# Recognition of HI_1250 by a helical minibinder

HI_1250 is an uncharacterized protein from Haemophilus influenzae. The site considered here consists of helices and adjoining loops, with acidic, basic and nonpolar side chains close together.

Target sequence: MFNLKREHFRDDYLYRFYQYGDTHSKIPSNLYKVLARKLDMISASENINDLRSPPANHLELLEPKENKIYSIRVNKQYCLIFKYENNEVNNLYLDPHSYNL

Starting minibinder, 94 residues: SEKEKKEELERQRKVSVGVLKRLLELLDIFEERIKEGEFPEIKEQTEIVIEMIEELLEEYKKAGYLTEKDYKELKNEFEEKKKRYEELVKKKEQ

Folding the sequences together gives this model.
């Protein structure tokens, strides 16, 4: 995947943060650096295994596994959740209520 | 295997270059927003991205994720954009 488009995102505010650097009330300011880095990693990835590094991503295939929904850690509270199939990202969103893993 | 290590390194080099290029594009977007009058509102975000690029250039070079050529090209591009930003801030704060 190279350069995420609006249709890859579930929420407009996250796309605008990724694409234009726009702030939004759902994105805490202390998250800006790490969230931007993680979104750019997803954008630059060519397969899901690229996201296993760094280990702090804690890449996880969520249950039920047949849905191909993955999570990477942003910080202790937030994750990025997305479907990854055929080297394409879909339904990408920021989740404030992820379990600790 | 040596083949698997080389392939993983090459993937990490590609991802690392991609991350830096995306951040550099964001500096261009912020520059245009400043020129259009969004100042000082975008100043903090621009400086955060500048700091990110500085940190990642050195981190990725140390990790072996940037060739010498890519490091020089990306660093030169970054320094040009940073200089333009500093000149814009100087004009806006006059």

Two binder helices faced the site. The first ran from the target's Asp50 and Ser53, past Asp40 and Met41, to the stretch from Tyr18 to Asp22. The second lay along the target's Lys33, Ala36 and Arg37. All structures were predicted, and every judgement of binding was computed from them rather than measured. Each variant was made from the current lead, initially the starting design, and compared with it.

## The margins of the interface

The mutation Ile42Met, in the binder's second helix, left predicted binding essentially unchanged. Neither the branched isoleucine nor the more flexible methionine held a steady contact with the target. Some packing disappeared elsewhere, including that of binder Met52 against target Ala36, at no evident cost. The starting design remained the current lead.

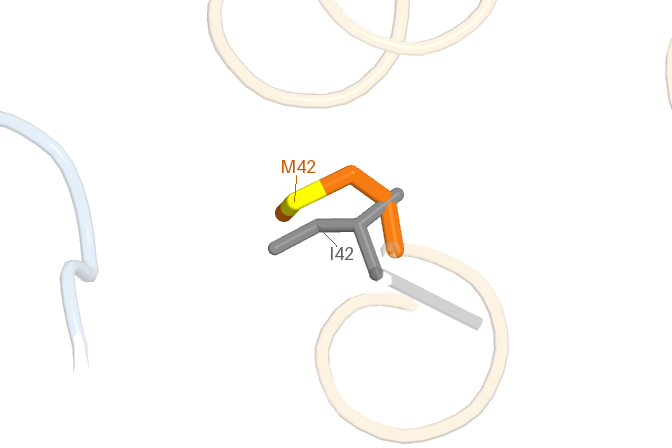
Ile42Met, with no target residue near enough to draw; close-ups show the old side chain in gray, the new one in orange and target residues in blue. Only one of the repeated predictions is pictured each time, with dashes for its possible hydrogen bonds; the text goes by what most predictions agree on, which may be fewer bonds.

Glu8Ala, early in the first helix, was predicted to be harmless but brought no gain. The glutamate had only grazed target Ser53, and the alanine had no lasting partner. This suggested that the acidic side chain contributed little to recognition, and the mutation was not kept.

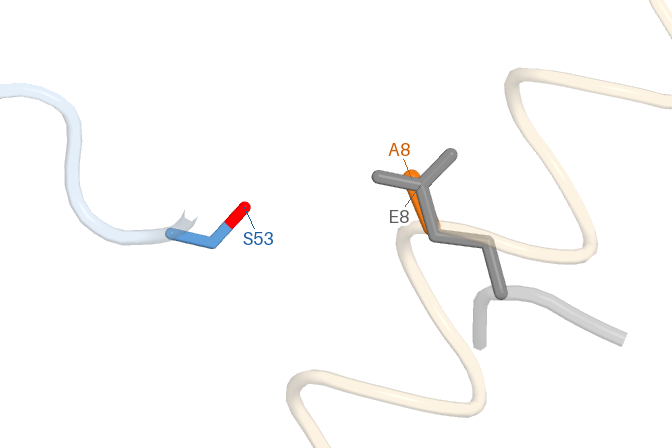
Glu8Ala beside target Ser53.

## Facing the target's central helix

Leu23Ala, in the first helix, came out ahead in the prediction. Both side chains made only marginal contact with target Asp40. Elsewhere, binder Ile48 gained packing against target Tyr32, while binder Lys14 lost its salt bridge to target Glu46. A smaller residue may have let the helices settle more comfortably against the target, though the local contacts did not establish this. The variant became the current lead.

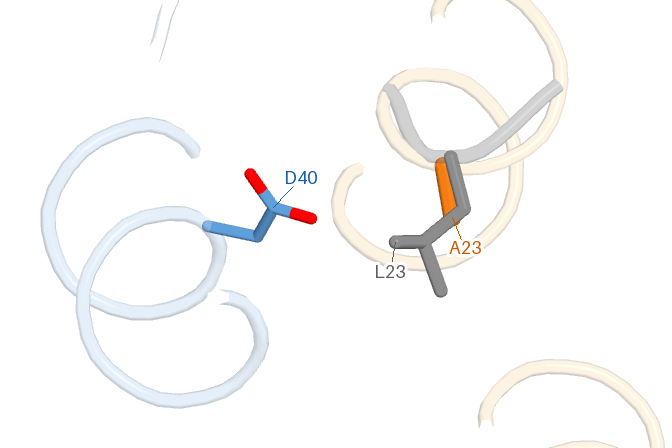
Leu23Ala opposite target Asp40.

Glu59Asp, in the second helix, was expected to hurt and was set aside. Glutamate had formed a salt bridge with target Arg37, whereas aspartate, with the same charge but one methylene less, made no steady contact. Binder Arg22 also lost a hydrogen bond to target Tyr18, so the penalty could not be assigned to the missing bridge alone.

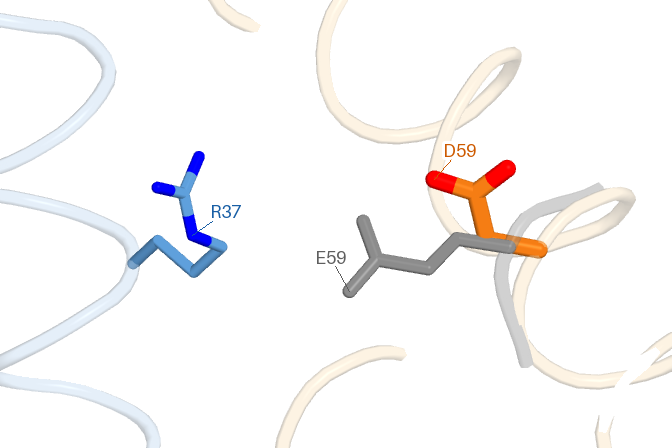
Glu59Asp with target Arg37.

With Gln45Ser, also in the second helix, predicted binding was reduced. Glutamine had rested against Thr23 in a target loop, but serine only skimmed the target's Gly21, Thr23 and Tyr32. Both residues are polar and uncharged, so the likely difference was reach. Gln45 was retained.

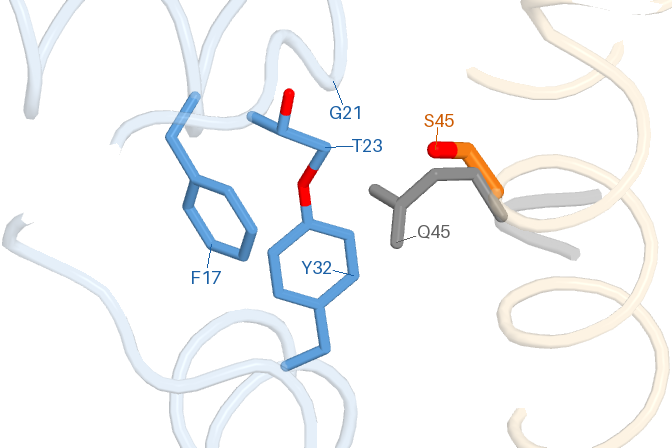
Gln45Ser among target Phe17, Gly21, Thr23 and Tyr32.

Glu59Ala came out about level with the current lead in the prediction and was not adopted. Like aspartate, alanine gave up the salt bridge to target Arg37. The bridge therefore appeared dispensable, as ion pairs can be when water competes for both partners. Why aspartate fared worse than alanine was not clear from the contacts at this position.

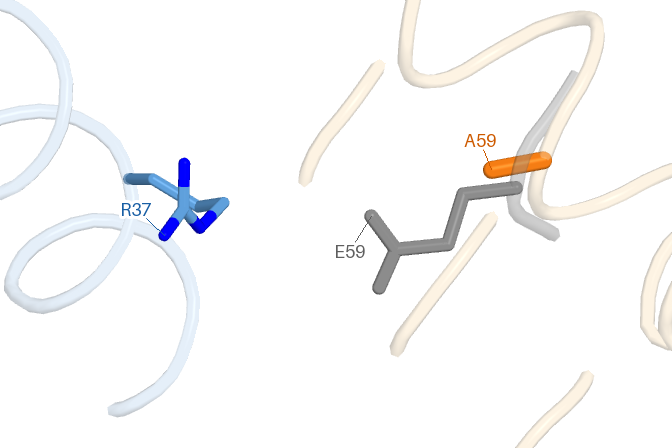
Glu59Ala with target Arg37.

## The patch around target Asp50

Val15Met, in the first helix, was predicted to destabilize the complex. Valine had sat against the target's Ala44 and Asp50, and methionine extended that footprint to Met41 and Ser45. However, binder Arg11 lost its salt bridge to target Asp50, and binder Gln12 and Arg22 lost hydrogen bonds to the target backbone. The longer side chain may have gained its contacts at its neighbours' expense, and valine stayed.

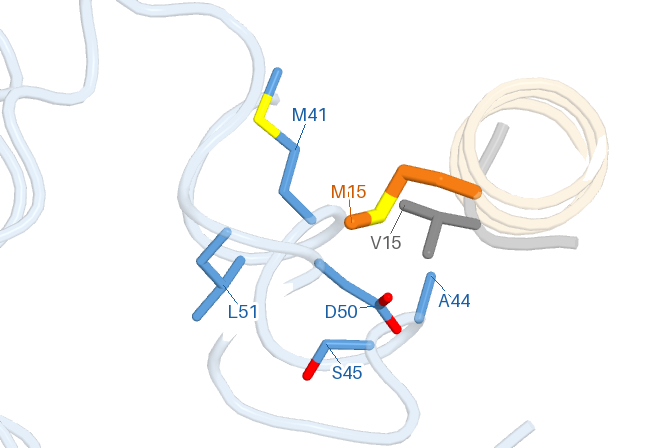
Val15Met amid target Met41, Ala44, Ser45, Asp50 and Leu51.

Gln12Leu, about one turn earlier, came out behind in the prediction. In the current lead, the glutamine formed a hydrogen bond to the backbone of target Asp50. Leucine, whose side chain cannot make such a bond, merely brushed target Ser53. A polar residue seemed the better match for this edge of the site, and the lead was unchanged.

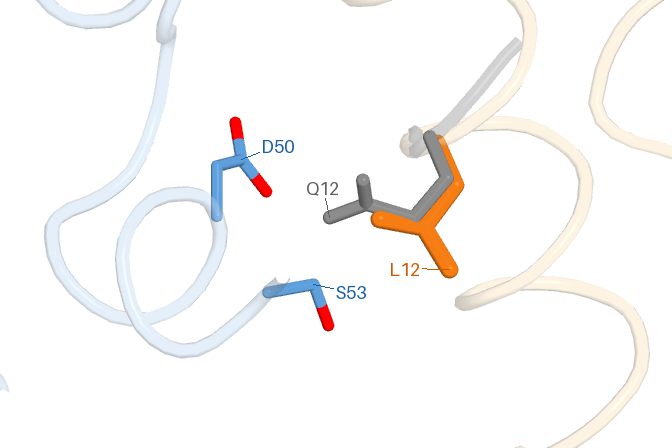
Gln12Leu near target Asp50 and Ser53.

## Around target Asp40 and Arg37

Ala23Tyr was predicted to be very harmful. Where alanine had scarcely reached target Asp40, tyrosine formed a hydrogen bond to it, but the binder shifted on the target. Binder Val15 lost its packing against target Asp50, as did binder Val19 against target Met41. The ring was probably too large for the space, a cost that a new hydrogen bond could not repay. Alanine was kept.

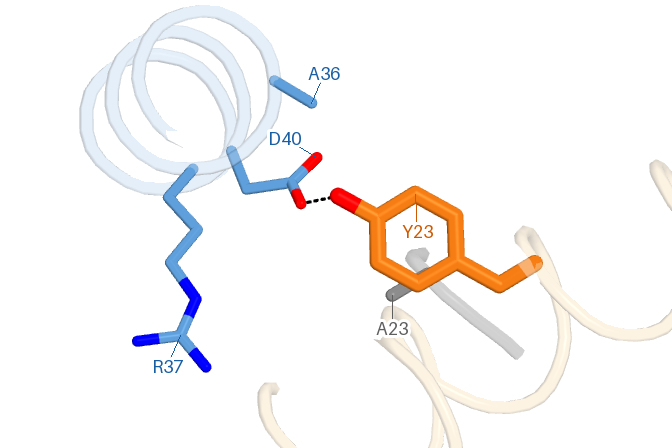
Ala23Tyr with target Ala36, Arg37 and Asp40.

Leu26Tyr, a turn further along the first helix, made no appreciable difference to predicted binding. Leucine had leaned on target Tyr20. Tyrosine instead lay against target Asp40 and formed hydrogen bonds to it and to the backbone of target Tyr18. Losses elsewhere, including the salt bridge from binder Arg11 to target Asp50, may have offset these gains. The variant was not carried forward.

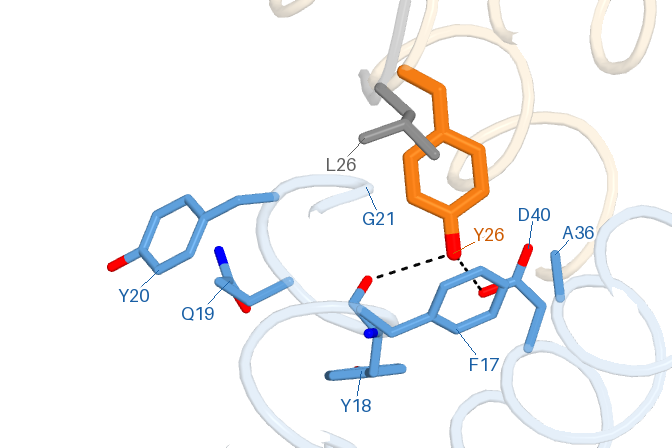
Leu26Tyr beside the target's Phe17 to Gly21 segment, Ala36 and Asp40.

Predicted binding fell sharply with Glu59Arg, and the current lead stood. The salt bridge to target Arg37 was replaced by a close approach of positive charges. Since alanine had been tolerated here, repulsion was a more plausible cause than the lost bridge. A position can contribute little attraction and still be sensitive to a reversal of charge.

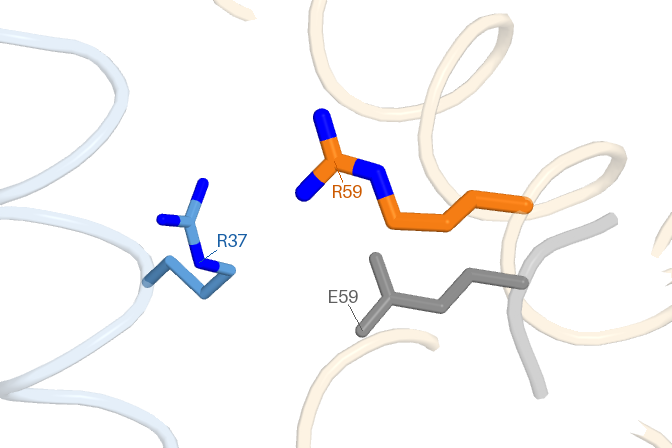
Glu59Arg with target Arg37.

Arg22Glu, in the first helix, came out far behind in the prediction. Arginine had lain against the target's Tyr18 and Asp40, with hydrogen bonds to the Tyr18 side chain and the backbone of Tyr18 and Gln19. Glutamate bonded to the target's Tyr18 and Ser43 and touched Phe2, but it lost the backbone bonds and brought a negative charge close to Asp40. Both changes probably mattered, since a carboxylate repels aspartate and cannot replace arginine as a hydrogen bond donor. Arg22 was retained.

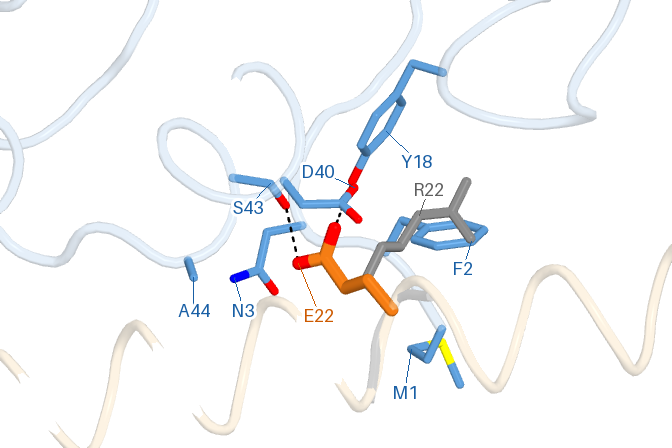
Arg22Glu with nearby target residues, including Phe2, Tyr18, Asp40 and Ser43.

Leu56Tyr, in the second helix, was expected to hurt binding and was not kept. Either side chain made contact with target Arg37. With tyrosine, however, binder Gln45 lost contact with target Thr23, and binder Gln12 and Arg22 lost hydrogen bonds to the target backbone. Accommodating the ring may have disturbed the wider fit, despite a new hydrogen bond from binder Tyr60 to target Arg37.

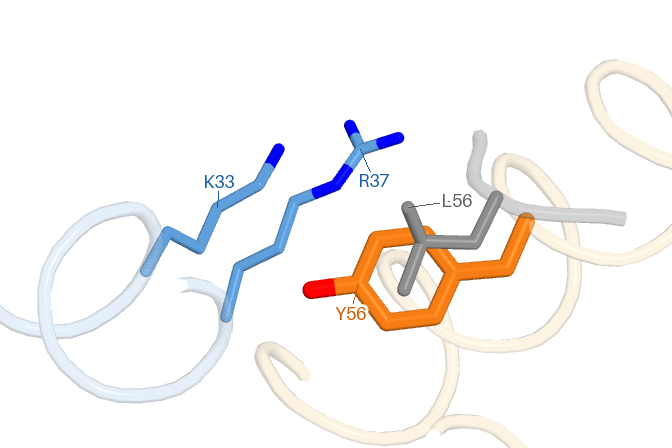
Leu56Tyr next to target Lys33 and Arg37.

## Between target Tyr20 and Met41

Leu26Lys was predicted to stabilize the complex. The position exchanged a nonpolar contact with target Tyr20 for a salt bridge with target Asp40, although binder Arg22 lost its bond to the backbone of target Gln19. Neutral tyrosine had reached the same aspartate without a net benefit, which suggested that the positive charge was what helped. This variant, carrying Ala23 and Lys26, became the current lead.

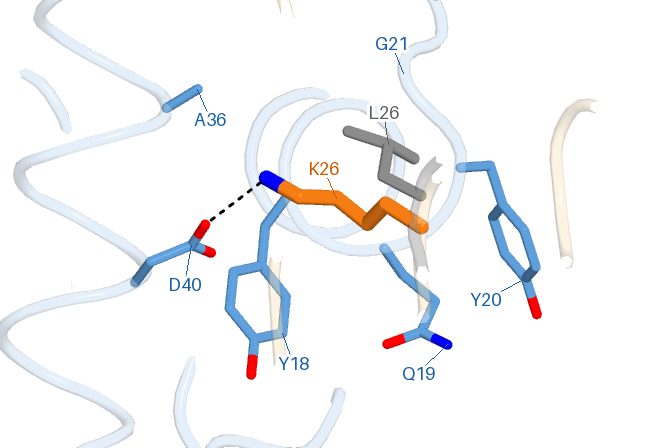
Leu26Lys with the target's Tyr18 to Gly21 segment, Ala36 and Asp40.

Lys26Phe greatly reduced predicted binding. The aromatic ring lay against the target's Gln19, Tyr20 and Gly21, but the salt bridge to Asp40 was gone, as was a hydrogen bond from binder Arg22 to target Tyr18. Broader nonpolar contact was apparently a poor substitute for charge pairing here, and lysine stayed.

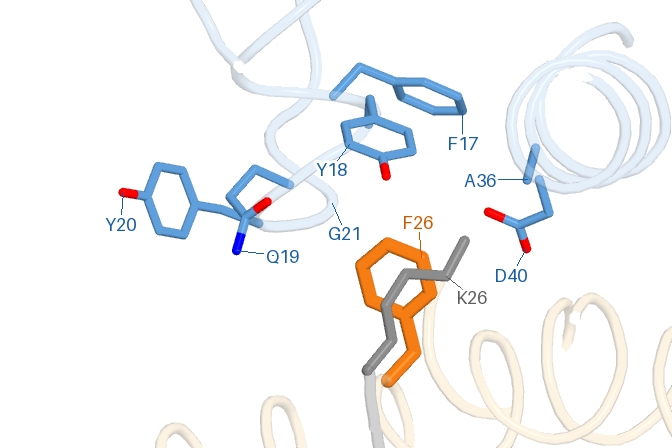
Lys26Phe with the target's Phe17 to Gly21 segment, Ala36 and Asp40.

Ile42Met, now made alongside Ala23 and Lys26, was predicted to be helpful and joined the current lead. Both isoleucine and methionine had only glancing contact with target Tyr20, while binder Arg22 gained a hydrogen bond to target Gln19. The contacts at position 42 did not explain the improvement. Because the same mutation had been neutral in the starting design, its value seemed to depend on the other changes present.

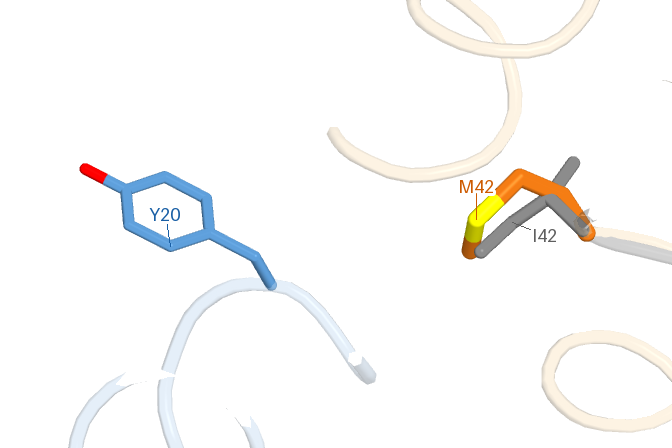
Ile42Met near target Tyr20.

Ala23Tyr, applied to this new lead, was predicted to destabilize the complex severely and was rejected. Alanine had again been only just in contact with target Asp40. The tyrosine variant could not be placed reliably on the target, so no new contacts could be assigned. The outcome agreed with the earlier inference that position 23 had little room.

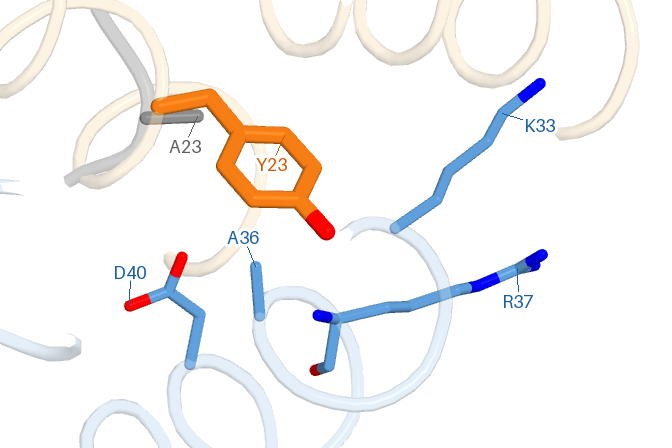
Ala23Tyr with target Lys33, Ala36, Arg37 and Asp40.

With Val19Gln, in the first helix, predicted binding was about the same. Glutamine preserved valine's packing against the target's Asp40 and Met41 and added a hydrogen bond to the backbone of Arg37. The cost of removing water from an amide may have cancelled the benefit of that bond. Valine remained in the lead.

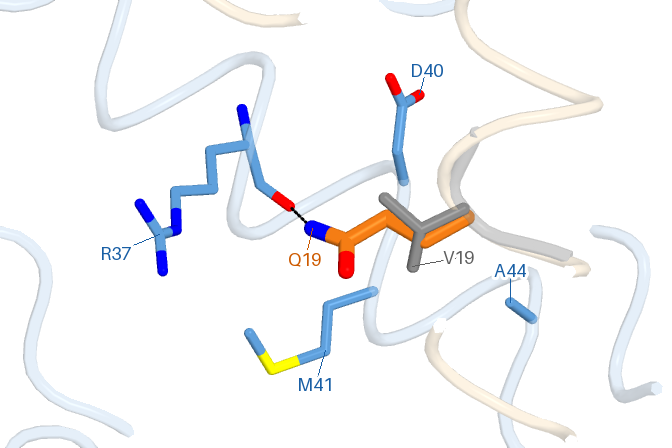
Val19Gln among target Arg37, Asp40, Met41 and Ala44.

## The interface as a whole

The best design combined Leu23Ala, Leu26Lys and Ile42Met, and it came out far ahead of the starting design in the prediction. Its interface was modelled with confidence.

Final sequence: SEKEKKEELERQRKVSVGVLKRALEKLDIFEERIKEGEFPEMKEQTEIVIEMIEELLEEYKKAGYLTEKDYKELKNEFEEKKKRYEELVKKKEQ

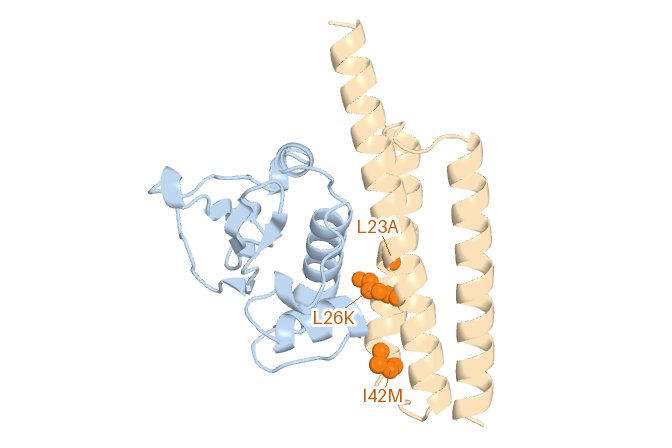
The final complex, with the target in pale blue, the binder in pale orange and the side chains that differ from the start as orange spheres.

The predictions favored positive charge around target Asp40. Binder Arg22 and Lys26 both formed salt bridges to it, and Arg22 also made hydrogen bonds to the target's Tyr18 and Gln19. Beside them, the preferred binder residues were a small alanine at 23, a compact valine at 15 and a polar glutamine at 12. Position 19 accepted valine or glutamine, both of which covered the target's Asp40 and Met41.

On the second helix, the predictions favored the reach of glutamine at 45, leucine over tyrosine at 56, and methionine at 42 once Ala23 and Lys26 were present. Glutamate and alanine served about equally at 59. Binder Ile48 and Met52 supplied packing around target Lys33, and binder Glu51 and Glu55 paired with its charge. On the first helix, Phe30 and Arg33 met the target's Tyr20 to Asp22 segment. These last six binder positions were never varied, so their importance remained untested.

The changes to avoid, according to the predictions, were like charges facing the target's Asp40 or Arg37, a bulky residue at binder position 23, and phenylalanine in place of Lys26. Extra contacts alone were no assurance of better predicted binding, which tended to favor side chains that matched the local charge and fitted without disturbing their neighbours.